Editing a minibinder against a NodB homology domain

An arginine stood out at this site: a long, positively charged side chain near the end of a helix, beside a patch rich in alanine and leucine. It belonged to the target, a NodB homology domain-containing protein from Actinomycetes, of which the sequence here may be a single domain. All structures and binding effects described below were inferred by computation, and none was measured.

Target sequence: MTFDDGPAAPETATLLTYLAQYNARATFFTVGQNVAAHPDLVRAEARAGHEVGNHSWSHPDLTKLTSEQVAYQLNRTSAAIKAATGKVPTLFRPPYGAVNSTVRGATKLSPVLWTLDTEDWKYPDAAKVAQSVIGKVKRNDVVLMHDIHPTSVAAVPQILRTLTADGYHFVTVSHLRATM

Starting minibinder, 94 residues: MKKEAIKLLKKLLKKYKKNKKVAKLLKKALKMVEEADEDSVEIRKNSPDVVLIIAIVDGKTYKFFLFLDDDDGTLQFISAMNDNGEVIKIVIVN

Co-folded model of the target and the binder:
């Protein structure tokens, strides 16, 4: 599972608790402004064995920026992540999934999109969010969710419980790529 | 594992005594562990820096998640989970 736009208190802390309960690992694509506001949550993500990726500084459409503006968005965020966790990220997810040759040329970070979009921002109901994953997921899917939404976080226990019972394992994006 | 859990919780309580919200939740965790029978206390490490303390008291399960730096005991946050698997309390240190 992957979670965009965080960290957010208390939503990210609640999510980390659920992931720990089920011994699951995830990847967090964090927004630099939110990293700066909650560095302890980003440190907790890394120390809990999750992967921390870059989701720009302020969440703009990077394809509308110059190469220098893209580099600013990504480099500032990577520096904030390094300050919080001690590790430089290797992955980024472009806001809105928007990437072009200018964006790719402005960074050495590897872009990460998704194979299953939960559209969790649409659903005010944790059960509907959970079913959007459980009813559709396949082996090696990269699931997009957002840990800034309480309903998305509330959906996670049912997802983890049901899919663990079905033999799924929850790993970081880098771990998935190494085993594919 | 009861003695090890008590030792850890007392060490953290000494370190965070001046933080009222952290100390209150650590005291609750210590009380539950002390009330539990020896064989009804479990400590689990789900990663290097996440410690789960489980105590069963009067048939109810209490879970306390400690997100900390294992090397120096610096606590990022602590959470409590009820018998239904719901997070009922979170205390973020900073």
């Amino acid at each position: 599972m992957t979670f965009d736009d965080g960290p957010a208190a208390p939503e990210t802390a609640t999510l980390l608790t659920y992931l720990a309960q089920y011994n699951a690992r995830a990847t967090f694509f964090t927004v630099g402004q939110n990293v700066a506001a909650h560095p302890d949550l980003v440190r907790a993500e890394a120390r809990a064995g999750h992967e921390v990726g870059n989701h720009s500084w302020s969440h703009p459409d990077l394809t509308k920026l110059t190469s220098e503006q893209v580099a600013y968005q990504l480099n500032r965020t990577s520096a904030a992540i390094k300050a919080a966790t001690g590790k430089v990220p290797t992955l980024f997810r472009p806001p809105y999934g928007a990437v072009n040759s200018t964006v790719r040329g402005a960074t050495k970070l590897s872009p990460v999109l998704w194979t299953l979009d939960t559209e969790d921002w649409k659903y005010p109901d944790a059960a509907k969010v959970a079913q959007s994953v459980i009813g559709k997921v396949k082996r090696n899917d990269v699931v997009l969710m957002h840990d800034i939404h309480p309903t998305s976080v509330a959906a996670v226990p049912q997802i983890l419980r049901t899919l663990t019972a079905d033999g799924y394992h929850f790993v970081t994006v880098s771990h998935l790529r190494a085993t594919m | 594992m009861k003695k090890e859990a008590i030792k850890l919780l007392k060490k953290l309580l000494k370190k965070y005594k001046k933080n009222k919200k952290v100390a209150k939740l650590l005291k609750k965790a210590l009380k539950m562990v002390e009330e539990a029978d020896e064989d009804s206390v479990e400590i689990r490490k789900n990663s290097p820096d996440v410690v789960l303390i489980i105590a069963i008291v009067d048939g109810k399960t209490y879970k306390f998640f400690l997100f900390l730096d294992d090397d120096d005991g610096t606590l990022q946050f602590i959470s409590a989970m009820n018998d239904n698997g719901e997070v009922i309390k979170i205390v973020i240190v900073n």

That arginine was target R47, and it began in salt bridges with binder D49, D69 and D71. Nearby, the binder laid its strands across the target's helices, presenting F65, F67, F77 and M81. Each design was made from the best one so far, the incumbent, and compared with it. Edits always refer to binder residues.

1. D70N was predicted to be neutral. This loop aspartate only grazed target R47, as did the asparagine, so its charge apparently contributed little. The starting design remained the incumbent.

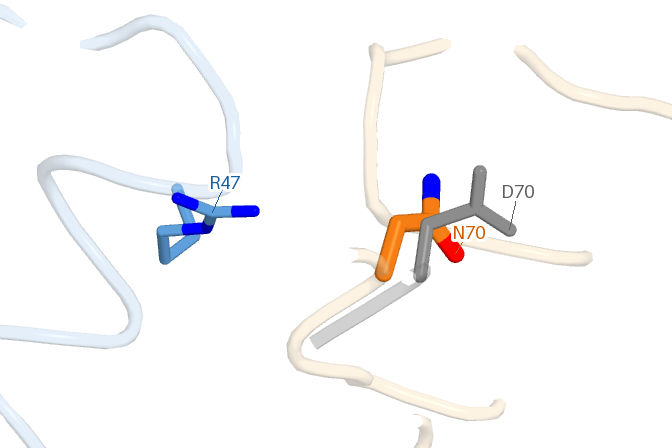
Binder edit D70N beside target R47, with the old side chain in gray, the new one in orange and the target in blue. Here and below, any dashes link polar atoms that lie close in one sampled model; the text goes by what most predictions agree on, which may be fewer bonds.

2. D71Q underperformed in silico and was dropped. Unlike its loop neighbour, D71 had a salt bridge to target R47, which the uncharged glutamine hardly reached. The lost charge pair was a plausible cause, although binder F77 also slipped off target L41.

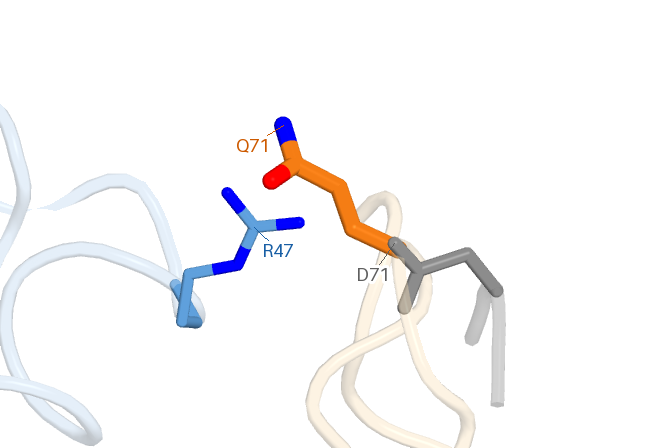
Binder edit D71Q beside target R47.

3. N46P+I92F outperformed the start in silico and became the incumbent. In a loop, proline replaced a hydrogen bond to the backbone of target A20 with packing against that residue, and kept the backbone hydrogen bond to target R25. On strand 5, phenylalanine settled against target A13 and L41, which isoleucine had only brushed. Elsewhere, binder Q76 gained a hydrogen bond to the backbone of target D40, and binder F77 lost target L41. Both edits added nonpolar contact, so this comparison could not divide the credit.

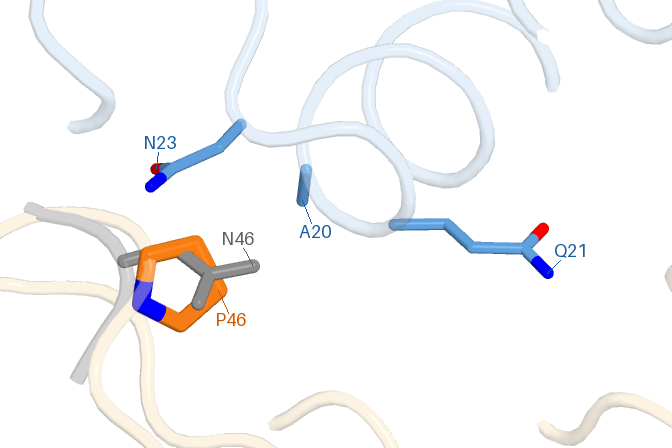
Binder edit N46P with target A20, Q21 and N23.

4. For F92K, the predicted effect was negative. Lysine gave up the ring's packing on target A13 and L41 and came only to the edge of target D40, without a salt bridge. A charged side chain seemed a poor match for this nonpolar patch.

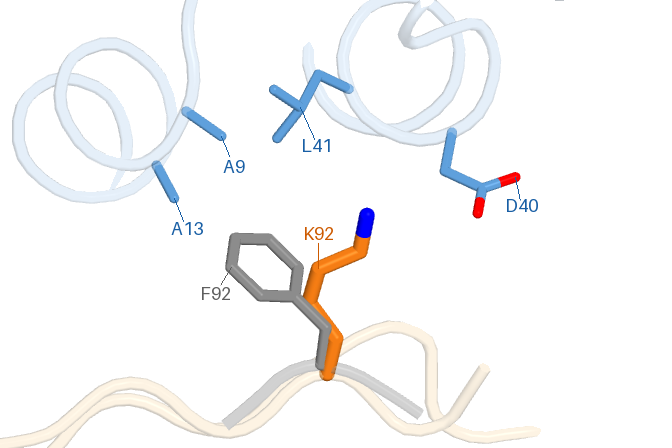
Binder edit F92K with target A9, A13, D40 and L41.

5. F92V was predicted to be strongly deleterious. Valine also lost target A13 and L41, suggesting that the position needed reach as well as hydrophobicity. Binder F67 left target A48 too, and binder Q76 lost its hydrogen bond, which may explain why valine fared worse than lysine. F92 stayed.

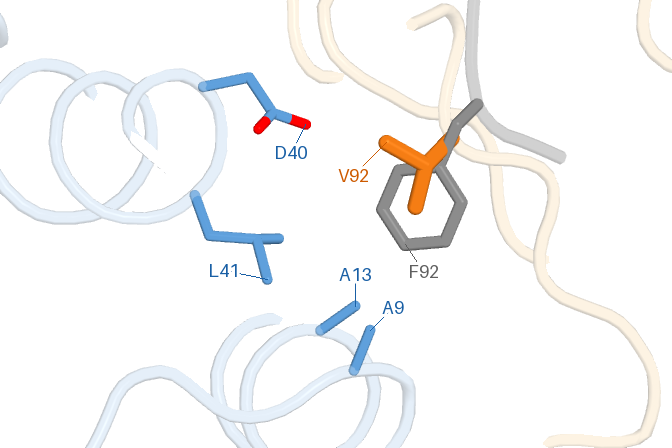
Binder edit F92V with target A9, A13, D40 and L41.

6. F67K was expected to hurt badly. From strand 3, the phenylalanine had rested on target L16, T17 and A48, in the middle of the site. The variant could not be placed reliably, leaving its contacts unknown, but burying a charge on this largely nonpolar surface would probably be costly.

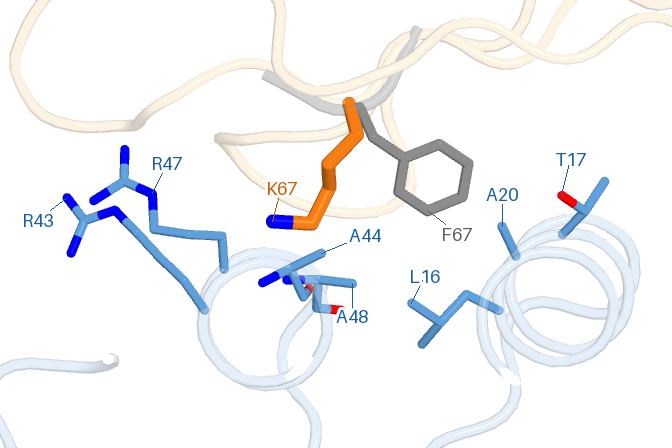
Binder edit F67K, overlaid on the earlier design's pose, with target L16, T17, A20, R43, A44, R47 and A48.

7. V87L underperformed the incumbent in silico. The loop valine had touched target T14, T17 and Y18; leucine, though larger, kept only the threonines, and binder F77 lost target A44. The compact, branched shape of valine may have fitted better, and it was retained.

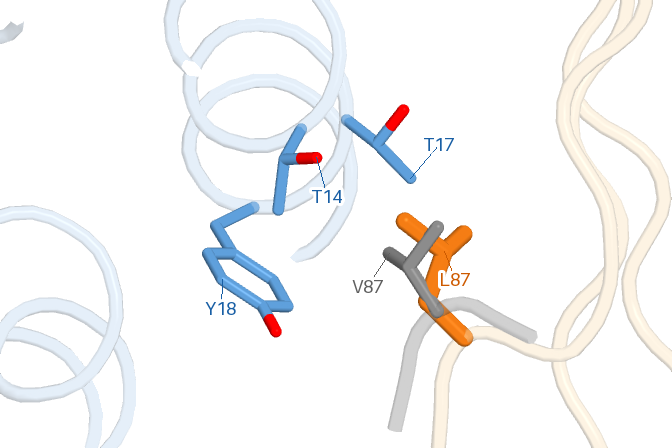
Binder edit V87L with target T14, T17 and Y18.

8. Q76F was predicted to be beneficial and was carried forward. On strand 4, glutamine had offered a hydrogen bond to the backbone of target D40 and contact with target A44. The ring gave up that bond but spread across target D40, R43, A44 and R47, while binder F77 regained target L41 in place of A44 and binder F92 reached target A9. Charged side chains have carbon stems that a ring can lie against, and the broader packing probably outweighed the lost bond.

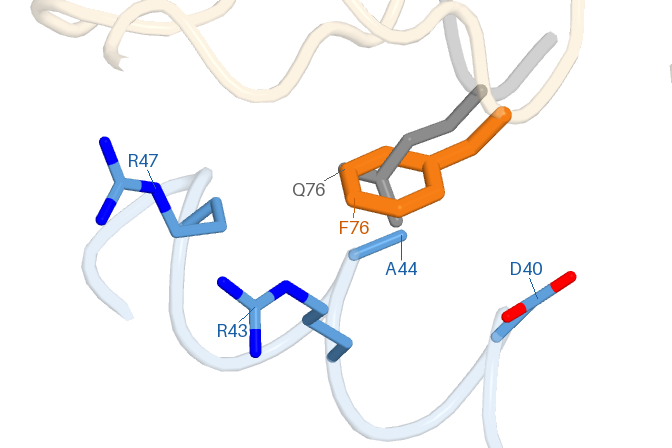
Binder edit Q76F with target D40, R43, A44 and R47.

9. The predicted effect of D49G was positive, making this the new incumbent. The loop traded a salt bridge and packing with target R47 for a hydrogen bond between the two backbones. Meanwhile, binder D70 gained a salt bridge to target R47, and binder D71 gained one to target R43. Removing one of several crowded acids may have let the others pair more favorably.

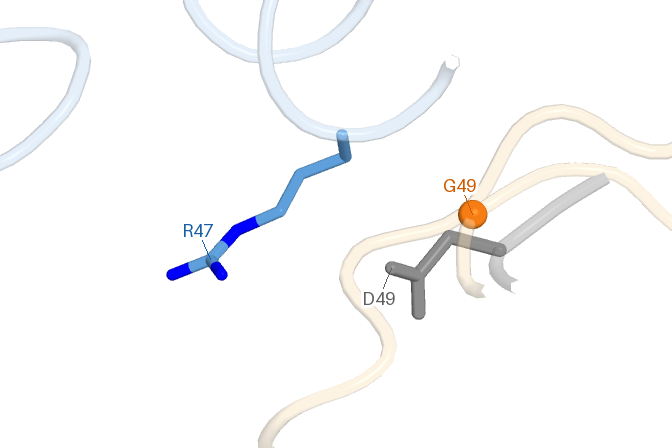
Binder edit D49G beside target R47.

10. A36S+G49Y performed on a par with the incumbent in silico and was not kept. Loop position 36 had no lasting target contact either way. Tyrosine leaned on target R47 in place of glycine's hydrogen bond, binder D69 gained a backbone hydrogen bond to that arginine, and binder D70 and D71 lost their salt bridges. These changes may have cancelled out, and the tie hinted that shedding D49 had mattered more than acquiring glycine.

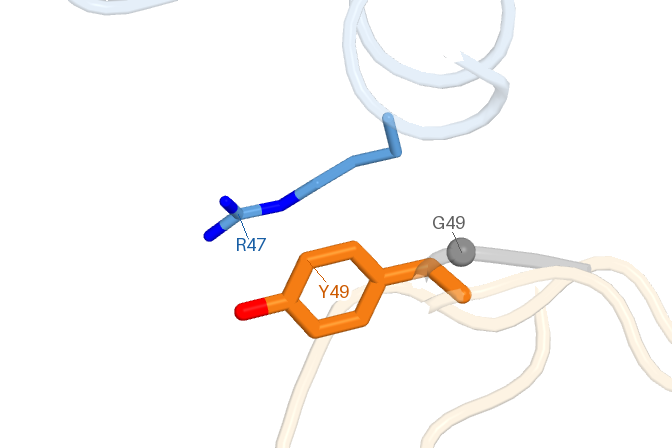
Binder edit G49Y beside target R47.

11. F65Y was expected neither to help nor to hurt. Both rings lay against target T17, A20 and Q21 from strand 3, and the added hydroxyl found no hydrogen bond to the target. The incumbent kept F65.

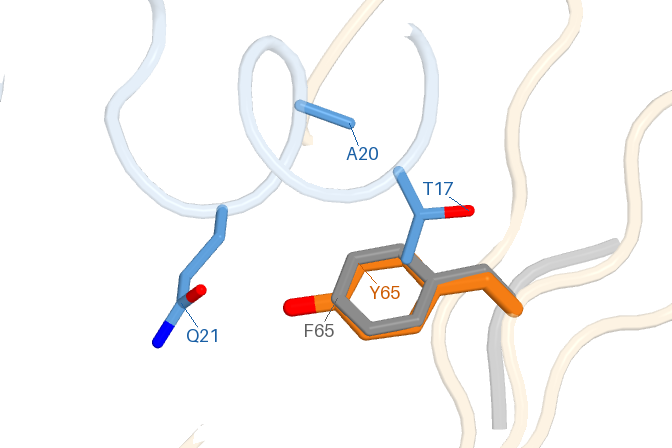
Binder edit F65Y with target T17, A20 and Q21.

12. F67I underperformed by a wide margin in silico. Isoleucine lost the packing on target L16, T17 and A48 and merely skimmed target A44. With no charge introduced this time, the result pointed to a need for the ring's size or shape.

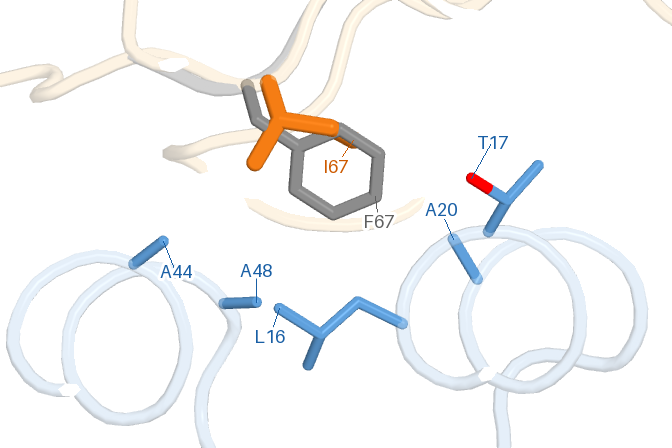
Binder edit F67I with target L16, T17, A20, A44 and A48.

13. F76D was predicted to be neutral, so F76 remained. Aspartate kept contact with target A44 and replaced the ring's wider packing with salt bridges to target R43 and R47. Some other contacts lapsed, including the bridge from binder D69 to target R43. This position could apparently engage the arginines about equally well through packing or through charge.

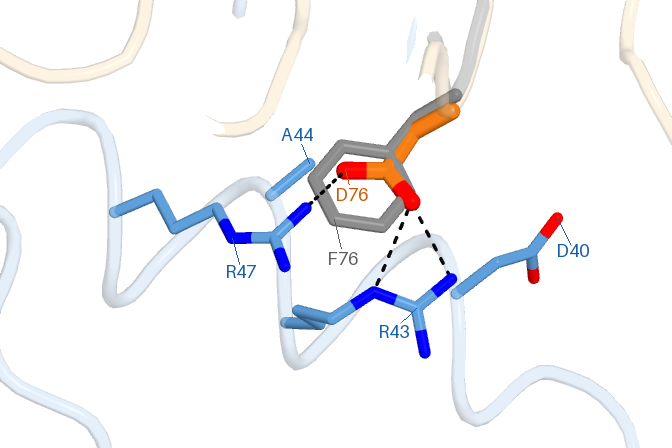
Binder edit F76D with target D40, R43, A44 and R47.

14. With E86M, the predicted effect was negligible. Glutamate and methionine both sat at the fringe of target Y18, so this loop position probably had little to contribute with either chemistry. The edit was set aside.

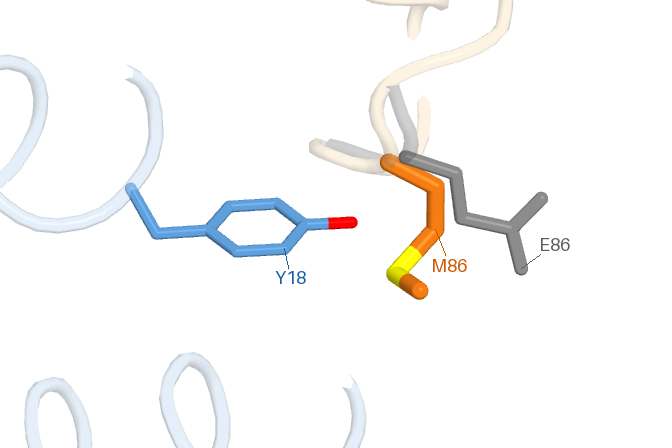
Binder edit E86M beside target Y18.

15. V50Y+D71Y was predicted to be highly deleterious. On strand 2, tyrosine added target A20 to valine's contact with target A48, but binder S47 lost its hold on that same A48, and binder P46 lost its hydrogen bond to target R25. At position 71, the salt bridges to both target arginines disappeared. Crowding of the loop, lost charge or both could have been responsible.

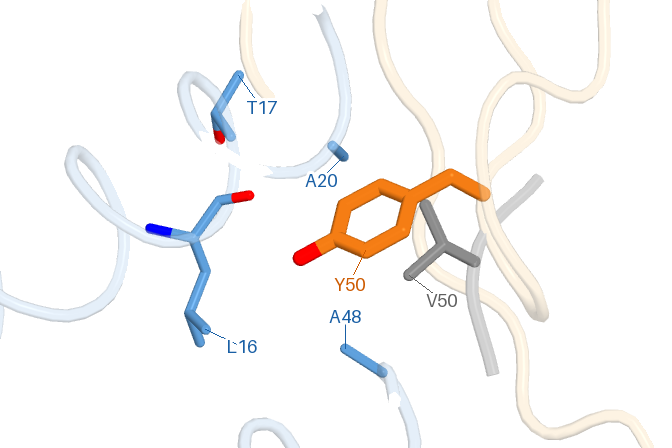
Binder edit V50Y with target L16, T17, A20 and A48.

16. F67L had a large negative predicted effect. Leucine rested on target A44 instead of L16, T17 and A48. Surrounding contacts shifted too: binder S47, G49 and F65 each lost an interaction, while binder M81 and G85 gained new ones. Like isoleucine, leucine seemed unable to fill the space spanned by the flat ring.

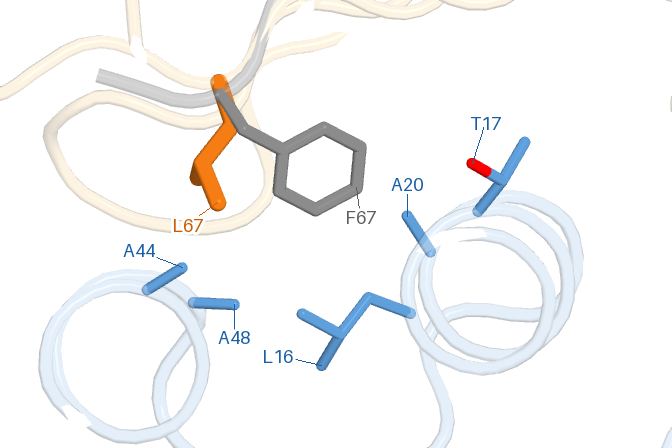
Binder edit F67L with target L16, T17, A20, A44 and A48.

17. F65H+F76Y was expected to hurt and was dropped. The smaller, more polar histidine kept target T17 but lost A20 and Q21. Tyrosine preserved the packing at position 76 and added a hydrogen bond to target R43, while binder D71 lost its bridge to that arginine. Reduced packing at position 65 was a reasonable suspect, but neither edit was tested alone.

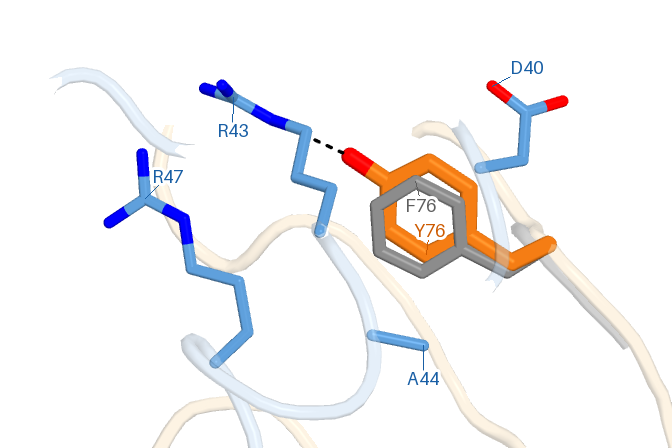
Binder edit F76Y with target D40, R43, A44 and R47.

18. L68Q+D70Y roughly matched the incumbent in silico and did not replace it. Position 68, on strand 3, scarcely met target R47 before or after. Tyrosine exchanged D70's salt bridge for packing on that arginine, and binder V87 lost a backbone hydrogen bond to target Y18. As in the first design, the charge at position 70 appeared dispensable.

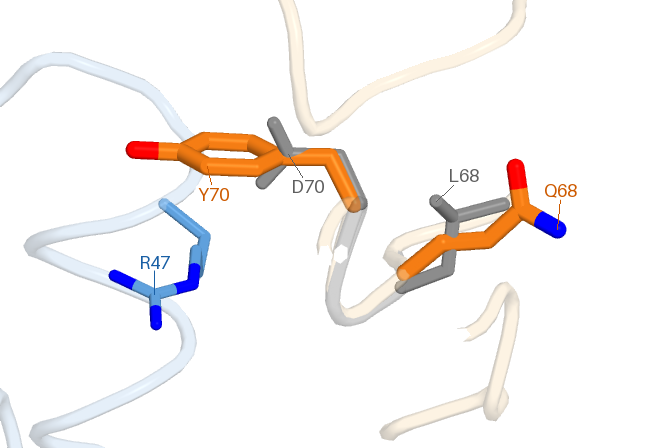
Binder edits L68Q+D70Y beside target R47.

The best design overall was design 9, carrying N46P+D49G+Q76F+I92F. It far outperformed the start in silico, and its interface was predicted with confidence.

Final sequence: MKKEAIKLLKKLLKKYKKNKKVAKLLKKALKMVEEADEDSVEIRKPSPGVVLIIAIVDGKTYKFFLFLDDDDGTLFFISAMNDNGEVIKIVFVN

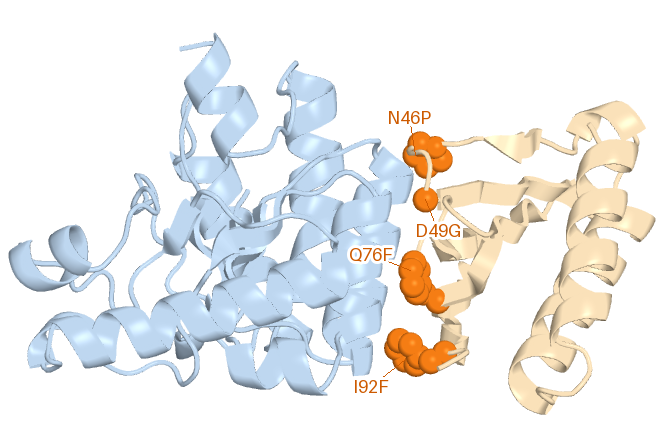
The whole final complex, with the target in pale blue, the binder in pale orange and the side chains that differ from the start as orange spheres.

What, then, did this target want from a binder? The predictions favored aromatic rings over its nonpolar helical surface, above all binder F67 against target L16, T17 and A48, and binder F92 against target A9, A13 and L41. They accepted phenylalanine or tyrosine at binder position 65 and preferred valine to leucine at 87. Binder S47, D69, F77, S79, M81 and I90 also lined the modelled interface, but were never varied.

Around target R43 and R47, the predictions favored aspartate at binder position 71, phenylalanine or aspartate at 76, and glycine over aspartate at 49, where tyrosine also seemed acceptable. Binder positions 70 and 86 were tolerant, and proline at 46 was favored only as part of a pair. The predictions argued against lysine or smaller aliphatic side chains at 67 and 92, against replacing the acid at 71 and, less certainly, against histidine at 65 or tyrosine at 50.